Study questions on a nanobody against a putative alpha-L-glutamate ligase

The target is a putative alpha-L-glutamate ligase, possibly a single domain of it: MKTFDHLSVIGLREWVALPDLGVAGLRAKIDTGASTSSLHATDVETFERDGQPWVRFTAHLGTVVQLRHRRCEAPLVTRKTIKSSNGHAQVRYVIRTALALGDRVWEVEFTLACRKAMRYRLLLGSKALIHGQLVVNPGLKYVQDKPAFPATLSPVTGAA
The starting design is a nanobody, numbered sequentially from its first residue: QVQLVESGGGSVQPGGSLRLSCVVSGYTSNIFFMGWFRQVPGKGLEWVSGIDVQFGDTYYADSVKGRFTISQDNAKNTVYLQMNSLKPEDTAMYYCAALPAYSSRRGRYDYWGKGTQVTVSS
Every structure and every binding result discussed here was computed, and none was measured.

Q: The first design carries one substitution in CDR1 of the starting nanobody, F to L at position 32. With respect to the target, is it predicted to bind more tightly than the best design so far, which is the start itself?

A: No; predicted binding is essentially unchanged, and the start remains the reference. F32 lies against the target's L21 and R70. L32 keeps the contact with R70 but loses L21, while the binder's Y59 picks up the target's A24. A likely reason for the small effect is that leucine is also nonpolar, so the character of the contact survives even though the aromatic ring is gone.

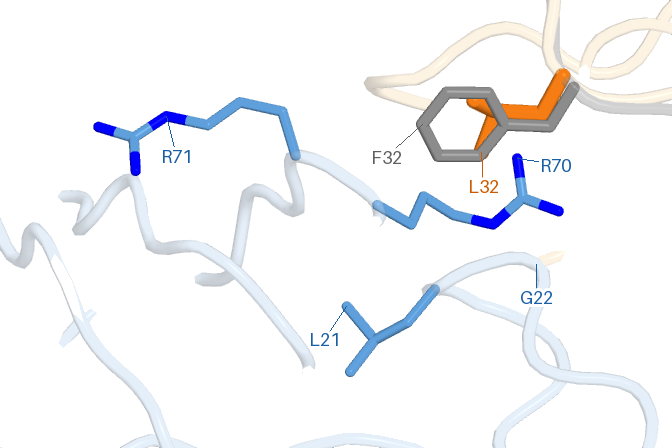
Close-up of F to L at position 32, with the old side chain in gray, the new one in orange and the target's L21, G22, R70 and R71 in blue. Here and below, any dashes link polar atoms that lie close in one sampled model; the text follows the consensus of the predictions, so the two can differ.

Q: The next design again has F to L at position 32 and adds R to Y at position 105, in CDR3. Relative to the best design so far, still the start, is it predicted to be a tighter or a looser binder?

A: Neither; its predicted affinity matches the reference, and nothing is carried forward. L32 again touches the target's R70 and not L21. R105 makes only slight contact with the target's D20, and Y105 has no lasting contact at all. Position 105 probably had little to lose, since the arginine was hardly engaged to begin with.

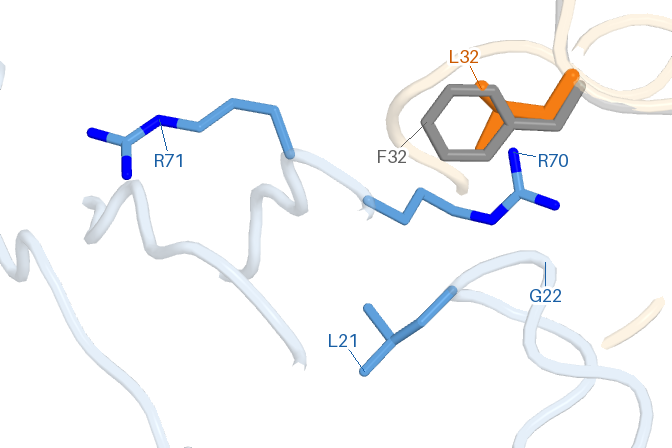
Close-up of F to L at position 32 in the design that also carries R105Y, with the target's L21, G22, R70 and R71.

Q: This design makes two substitutions in the start: F to D at position 32 in CDR1, and Y to L at position 59 in CDR2. Is the pair predicted to be an upgrade over the best design so far?

A: No, it is a large downgrade in the predictions, and the start stays in place. Before the change, F32 touches the target's L21 and R70, and Y59 rests on the target's P150. Afterwards the model places neither new side chain reliably, so their contacts cannot be read. Putting a charged aspartate where a nonpolar ring met L21 may well be costly, but the two substitutions come together and the loss cannot be assigned to either.

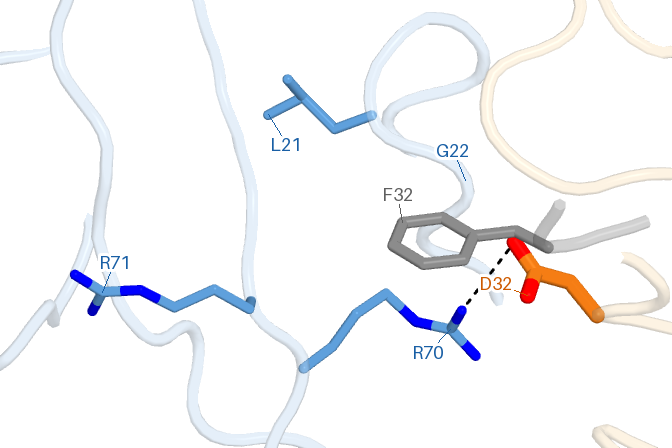
Close-up of F to D at position 32, with the target's L21, G22, R70 and R71.

Q: Here the start receives a single CDR3 substitution, R to Y at position 106. With respect to the target, is this design predicted to bind more tightly than the best design so far?

A: Yes, it is predicted to bind more tightly, and R106Y is carried forward. R106 forms a salt bridge with the target's E107. Y106 gives that up, but its ring lies against the target's A98, V105 and E107, and its backbone hydrogen-bonds to D20. The whole pose shifts too: F33 gains P150, L99 gains F149 and Y102 gains L21, while Y102 loses R49 and Y109 loses L153. A plausible reading is that a broad aromatic side chain uses this mixed surface better than a single charge pair does, though the shift in pose may also contribute.

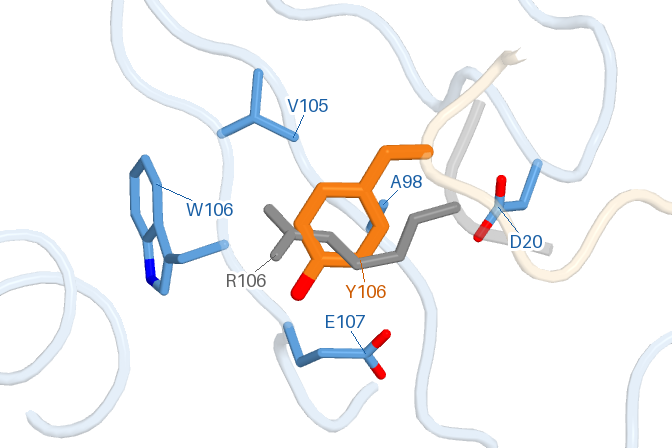
Close-up of R to Y at position 106, with the target's D20, A98, V105, W106 and E107.

Q: The best design so far now contains Y106. This design changes F to Y at position 33 in CDR1 and Y to S at position 106 in CDR3. Is it predicted to be a tighter or a looser binder?

A: Looser, by a plain margin in the predictions, so Y106 and F33 both stay. F33 touches the target's G22, A24, F149 and P150; Y33 keeps only G22 and F149. S106 has no lasting contact, so the hold on D20, A98, V105 and E107 disappears. L99 also loses F149, while Y109 regains L153. Serine is too small to replace tyrosine's broad contact, which may explain part of the loss, but the share due to F33Y is unknown.

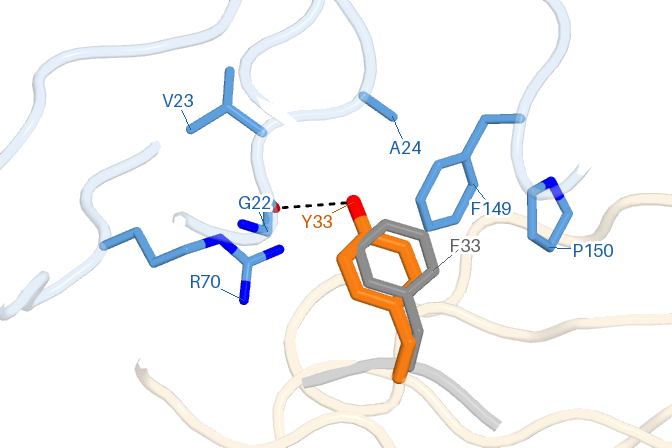
Close-up of F to Y at position 33, with the target's G22, V23, A24, R70, F149 and P150.

Q: Next to Y106 sits G107, also in CDR3. Is G to R at position 107 predicted to be an upgrade over the best design so far?

A: No, the predictions make it a downgrade, and G107 is kept. The backbone of G107 hydrogen-bonds to the target's D20; R107 has no lasting contact. The pose shifts, L99 loses F149, and Y102 loses L21 and A74. The backbones of A101 and S103 gain hydrogen bonds with the target's E73, yet the binder's R105 ends up near the target's R96, a pairing of like charges. One likely factor is size: a long, charged side chain has replaced a residue with none.

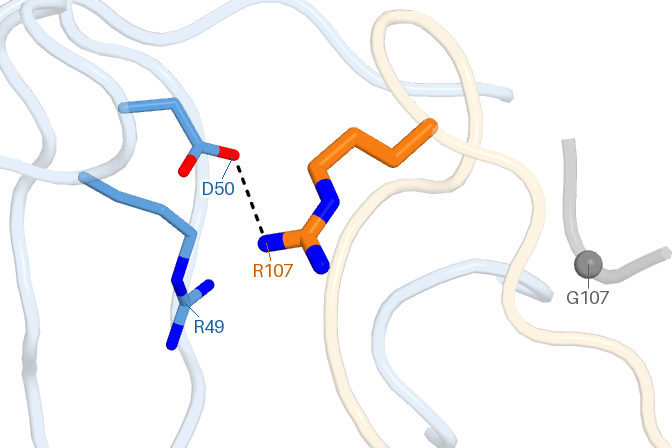
Close-up of G to R at position 107, the old binder laid onto the new pose, with the target's R49 and D50.

Q: This design changes D to N at position 57, in CDR2. With respect to the target, is it predicted to bind more tightly than the best design so far?

A: No; predicted binding is far weaker, and D57 remains. D57 forms a salt bridge with the target's R68, whereas N57 only grazes that arginine, and the pose shifts. Asparagine is close to aspartate in size but carries no charge, so the lost charge pairing is the likely cause.

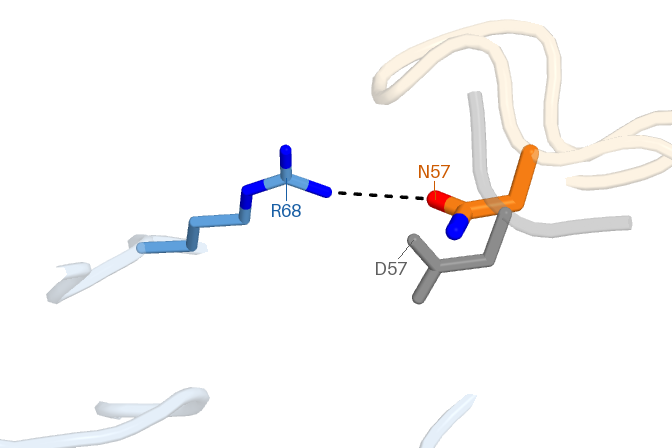
Close-up of D to N at position 57, with the target's R68.

Q: Another CDR2 position, 55, goes from F to M. Relative to the best design so far, is this design predicted to be a tighter or a looser binder?

A: Much looser, according to the predictions, so F55 stays. F55 lies across the target's L61, R68, H69 and R70. M55 still reaches L61, R68 and R70, and its backbone gains a hydrogen bond to R68, but the contact with H69 is gone. The contacts listed change less than the outcome does. Methionine is nonpolar but lacks a ring, so the loss of aromaticity is a reasonable inference.

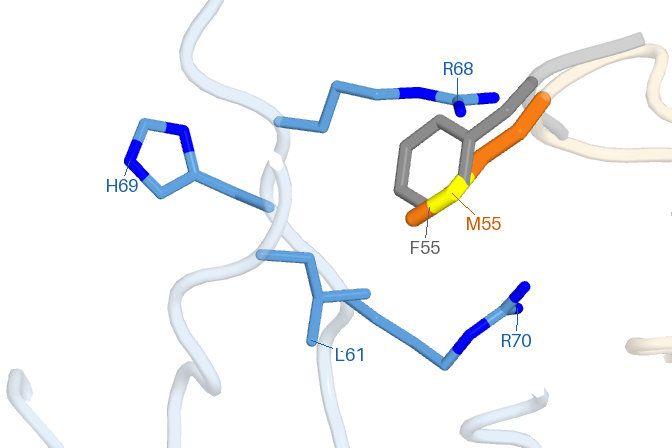
Close-up of F to M at position 55, with the target's L61, R68, H69 and R70.

Q: The same position now goes from F to H. Is this substitution predicted to be an upgrade over the best design so far?

A: No, it is a large downgrade in the predictions, and F55 is retained. H55 is not placed reliably, so it cannot be said which of F55's contacts with L61, R68, H69 and R70 survive. Histidine does have an aromatic ring, but a smaller and more polar one. Taken with the methionine result, this suggests that the site needs a ring that is both large and nonpolar.

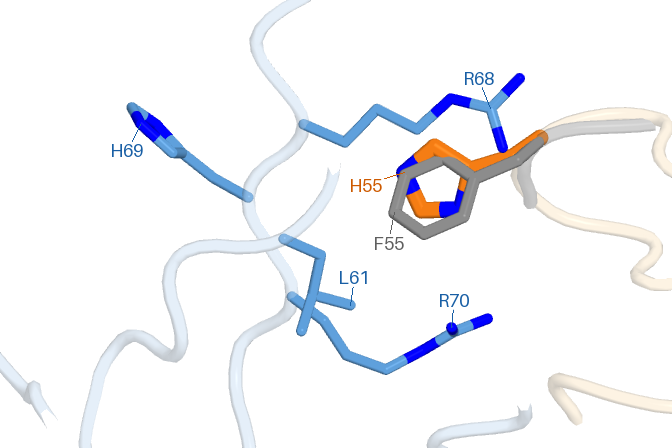
Close-up of F to H at position 55, the variant laid onto the earlier design's pose, with the target's L61, R68, H69 and R70.

Q: This design pairs Q to E at position 54 in CDR2 with Y to S at position 106 in CDR3. With respect to the target, is it predicted to bind more tightly than the best design so far?

A: No; binding is predicted to be weaker, and Q54 and Y106 both stay. The side chain of Q54 hydrogen-bonds to the backbone of the target's H69 and to R70. E54 exchanges these for a salt bridge with R70. S106 loses all of the tyrosine's contacts, and elsewhere F33 loses P150, L99 loses F149 and the backbone of S103 loses its hydrogen bond with D20. The small serine is a likely contributor, but this pairing does not show what E54 does by itself.

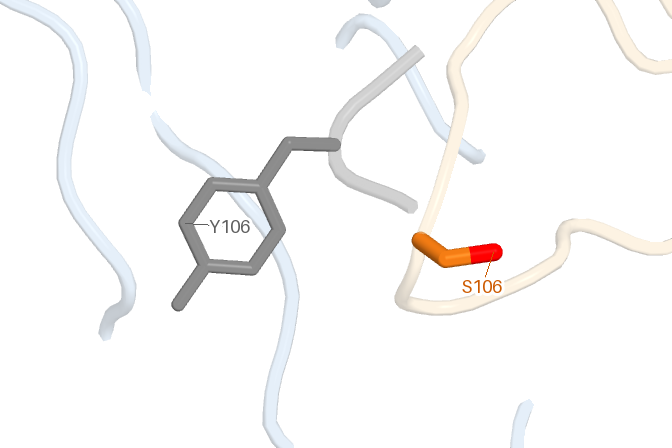
Close-up of Y to S at position 106, the old binder laid onto the new pose, with no target residue close enough to be drawn.

Q: In CDR3, A becomes V at position 101. Relative to the best design so far, is this design predicted to be a tighter or a looser binder?

A: Neither; the predicted affinity matches the reference, and A101 stays. A101 lightly touches the target's D20 and L21, and V101 does the same while also brushing E73. Around it, F32 trades L21 for G22 and F149, Y106 gains W106, F33 loses G22 and W47 loses A151. These gains and losses may roughly cancel.

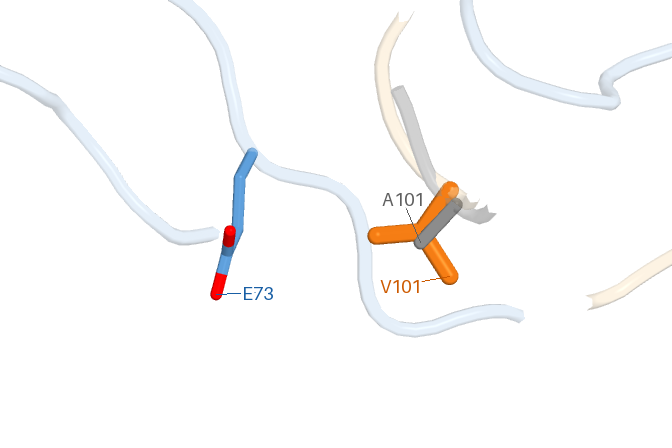
Close-up of A to V at position 101, with the target's E73.

Q: Two CDR2 substitutions come together here: Q to V at position 54 and D to G at position 57. Is the pair predicted to be an upgrade over the best design so far?

A: No, the predictions show a large downgrade, and Q54 and D57 are kept. Q54 hydrogen-bonds to H69 and R70 of the target, and D57 forms a salt bridge with R68. Neither replacement is placed reliably. Valine cannot hydrogen-bond through its side chain and glycine has no charge, so both changes remove polar partners for the target's arginines. Their separate shares are unresolved.

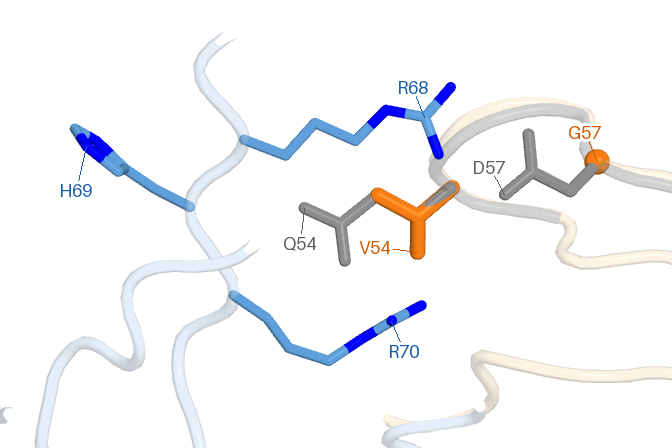
Close-up of Q to V at position 54 and D to G at position 57, the variant laid onto the earlier design's pose, with the target's R68, H69 and R70.

Q: This design combines Q to E at position 54 in CDR2 with A to P at position 101 in CDR3. With respect to the target, is it predicted to bind more tightly than the best design so far?

A: Yes, it is predicted to bind more tightly, so Q54E and A101P join R106Y. E54 gives up the hydrogen bonds to H69 and R70 and forms a salt bridge with R70. P101 keeps the light touch on D20 and L21 and adds a faint one on E73. A negative charge facing an arginine is a sensible source of improvement, but proline may matter as well, and the pair does not separate them.

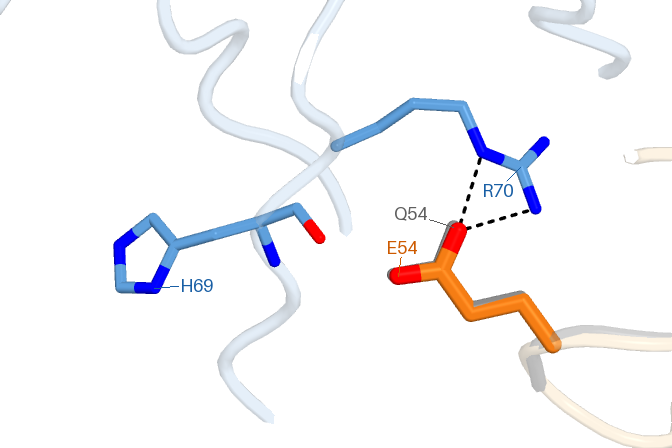
Close-up of Q to E at position 54, with the target's H69 and R70.

Q: Starting from that improved design, T becomes K at position 58 in CDR2 and Y becomes S at position 106 in CDR3. Is the result predicted to be a tighter or a looser binder?

A: Much looser in the predictions, and neither substitution is kept. Position 58 has no lasting contact with the target either before or after. Y106 touches A98, V105 and W106 and hydrogen-bonds to D20 through its backbone; S106 only brushes D20. F33 also loses P150 and S103 loses D20, while R108 gains V156. The missing tyrosine contact is the more visible change, though an effect of K58 is not excluded.

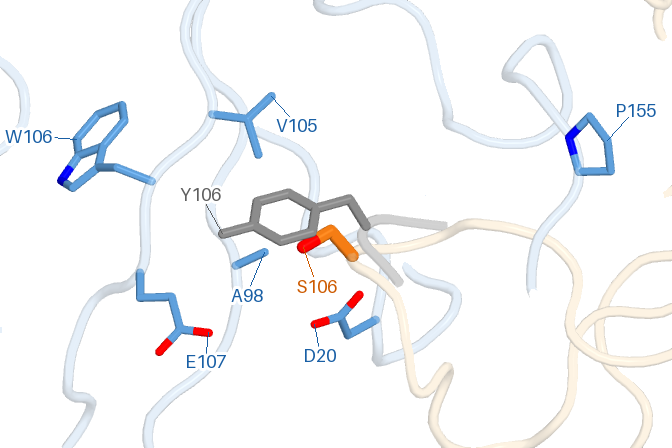
Close-up of Y to S at position 106, with the target's D20, A98, V105, W106, E107 and P155.

Q: Y to S at position 106 now appears alongside D to A at position 110, also in CDR3. Is this design predicted to be an upgrade over the best design so far?

A: No, it is a large downgrade in the predictions, so Y106 and D110 stay. S106 again loses the tyrosine's contacts, this time including D20. Position 110 touches nothing on the target with either residue. P101 gains E73, but S103 loses D20. The loss of the large ring at 106 is again a likely factor, though D110 could matter within the loop in a way the contacts do not show.

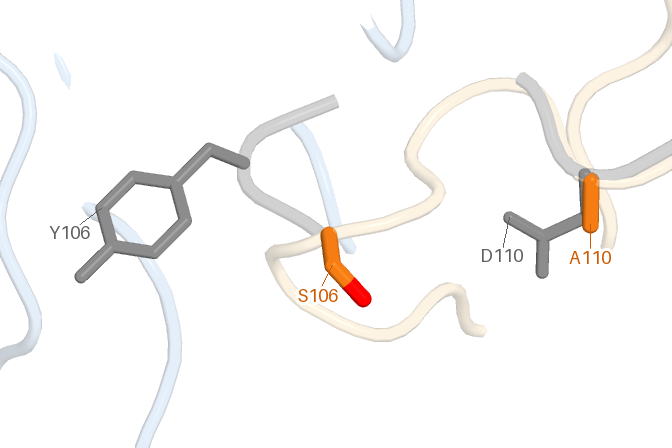
Close-up of Y to S at position 106 and D to A at position 110, the old binder laid onto the new pose, with no target residue close enough to be drawn.

Q: In CDR3, P becomes Q at position 100. With respect to the target, is this design predicted to bind more tightly than the best design so far?

A: Yes, tighter binding is predicted, and P100Q is carried forward. Neither P100 nor Q100 has a lasting contact with the target, so any benefit must be indirect. Its neighbor P101 now lies against D20, L21 and G22, while F32 loses L21 and Y102 loses D20 and L21. Replacing a rigid proline may let the loop settle differently, but the contacts do not prove this.

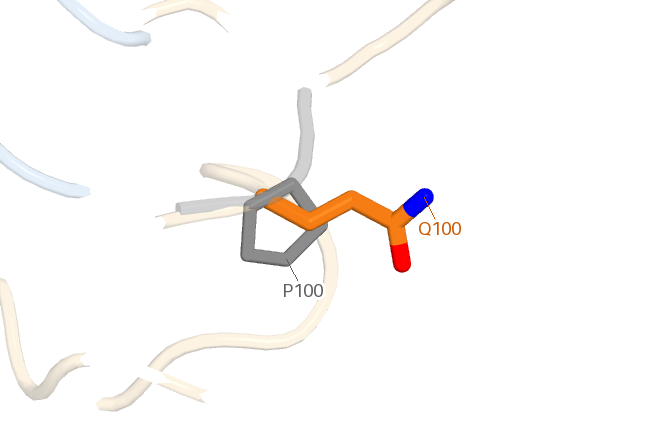
Close-up of P to Q at position 100, with no target residue close enough to be drawn.

Q: This design changes D to W at position 52, in CDR2. Relative to the best design so far, is it predicted to be a tighter or a looser binder?

A: Far looser, the predictions say, and D52 stays. D52 forms a salt bridge with the target's R70. W52 is not placed reliably, so its new surroundings are uncertain. What is certain is that tryptophan is bulky and has no negative charge to offer R70, which probably accounts for much of the loss.

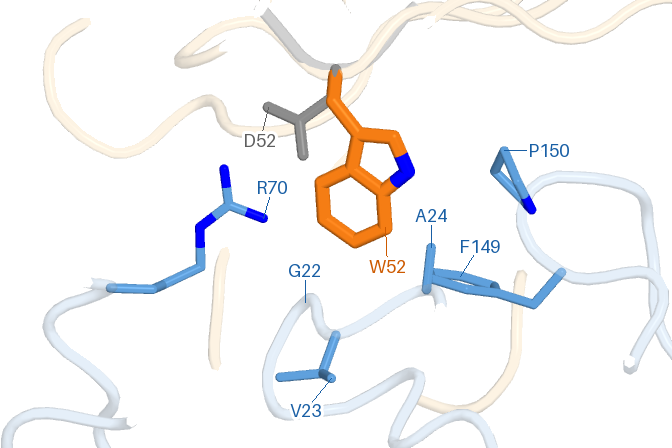
Close-up of D to W at position 52, the variant laid onto the earlier design's pose, with the target's G22, V23, A24, R70, F149 and P150.

Q: Position 52 is changed once more, this time from D to Q. Is this substitution predicted to be an upgrade over the best design so far?

A: No, it is a large downgrade in the predictions, and D52 is kept. Q52 is not placed reliably either. Glutamine is polar and far smaller than tryptophan, yet it also lacks the charge. Since both replacements fail in the predictions, the missing negative charge is the simplest shared explanation.

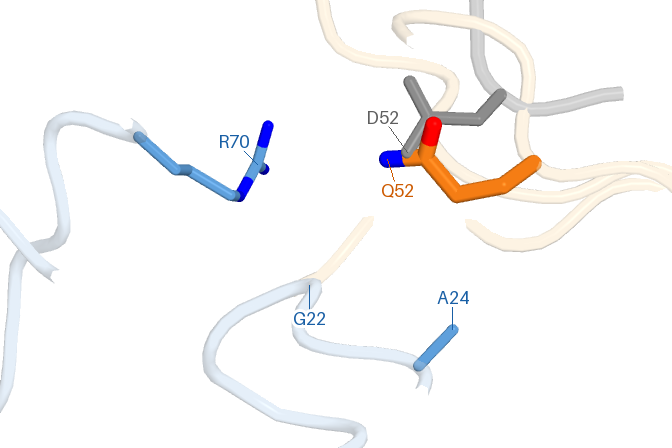
Close-up of D to Q at position 52, with the target's G22, A24 and R70.

The overall best design carries R106Y, Q54E, A101P and P100Q, and is predicted to bind far more tightly than the start: QVQLVESGGGSVQPGGSLRLSCVVSGYTSNIFFMGWFRQVPGKGLEWVSGIDVEFGDTYYADSVKGRFTISQDNAKNTVYLQMNSLKPEDTAMYYCAALQPYSSRYGRYDYWGKGTQVTVSS

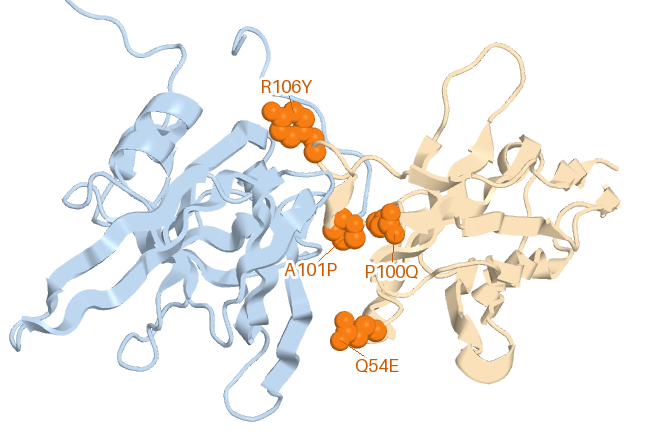
The whole final complex, with the target in pale blue, the binder in pale orange and the side chains that differ from the start as orange spheres.

Q: What do the predictions favor in a binder for this target?

A: They favor negative charge in CDR2 facing the target's arginines. D52 pairs with R70 and D57 with R68; losing the charge at 52 is costly with either replacement, and so is D57N alone. E54 also pairs with R70 in the final design, though its benefit was seen only together with A101P. Between these charges, position 55 calls for a large, nonpolar aromatic ring, and neither methionine nor histidine substitutes for phenylalanine.

In CDR3, tyrosine at 106 is favored over the original arginine, lying against A98, V105 and E107. Serine there accompanies a loss every time, although always with a second substitution. G107 is best left small, judging by the one replacement tried. Positions 100 and 101 tolerate change and may help by reshaping the loop, but P101 was never tested alone.

In CDR1, position 32 accepts leucine without a predicted gain; aspartate was tried only alongside Y59L, and that pair did badly. F33 and Y59 rest on the target's P150 and are sensible to keep, though neither was tested by itself. The main things to avoid are removing the acids that face R68 and R70, and shrinking the aromatic residues at 55 and 106.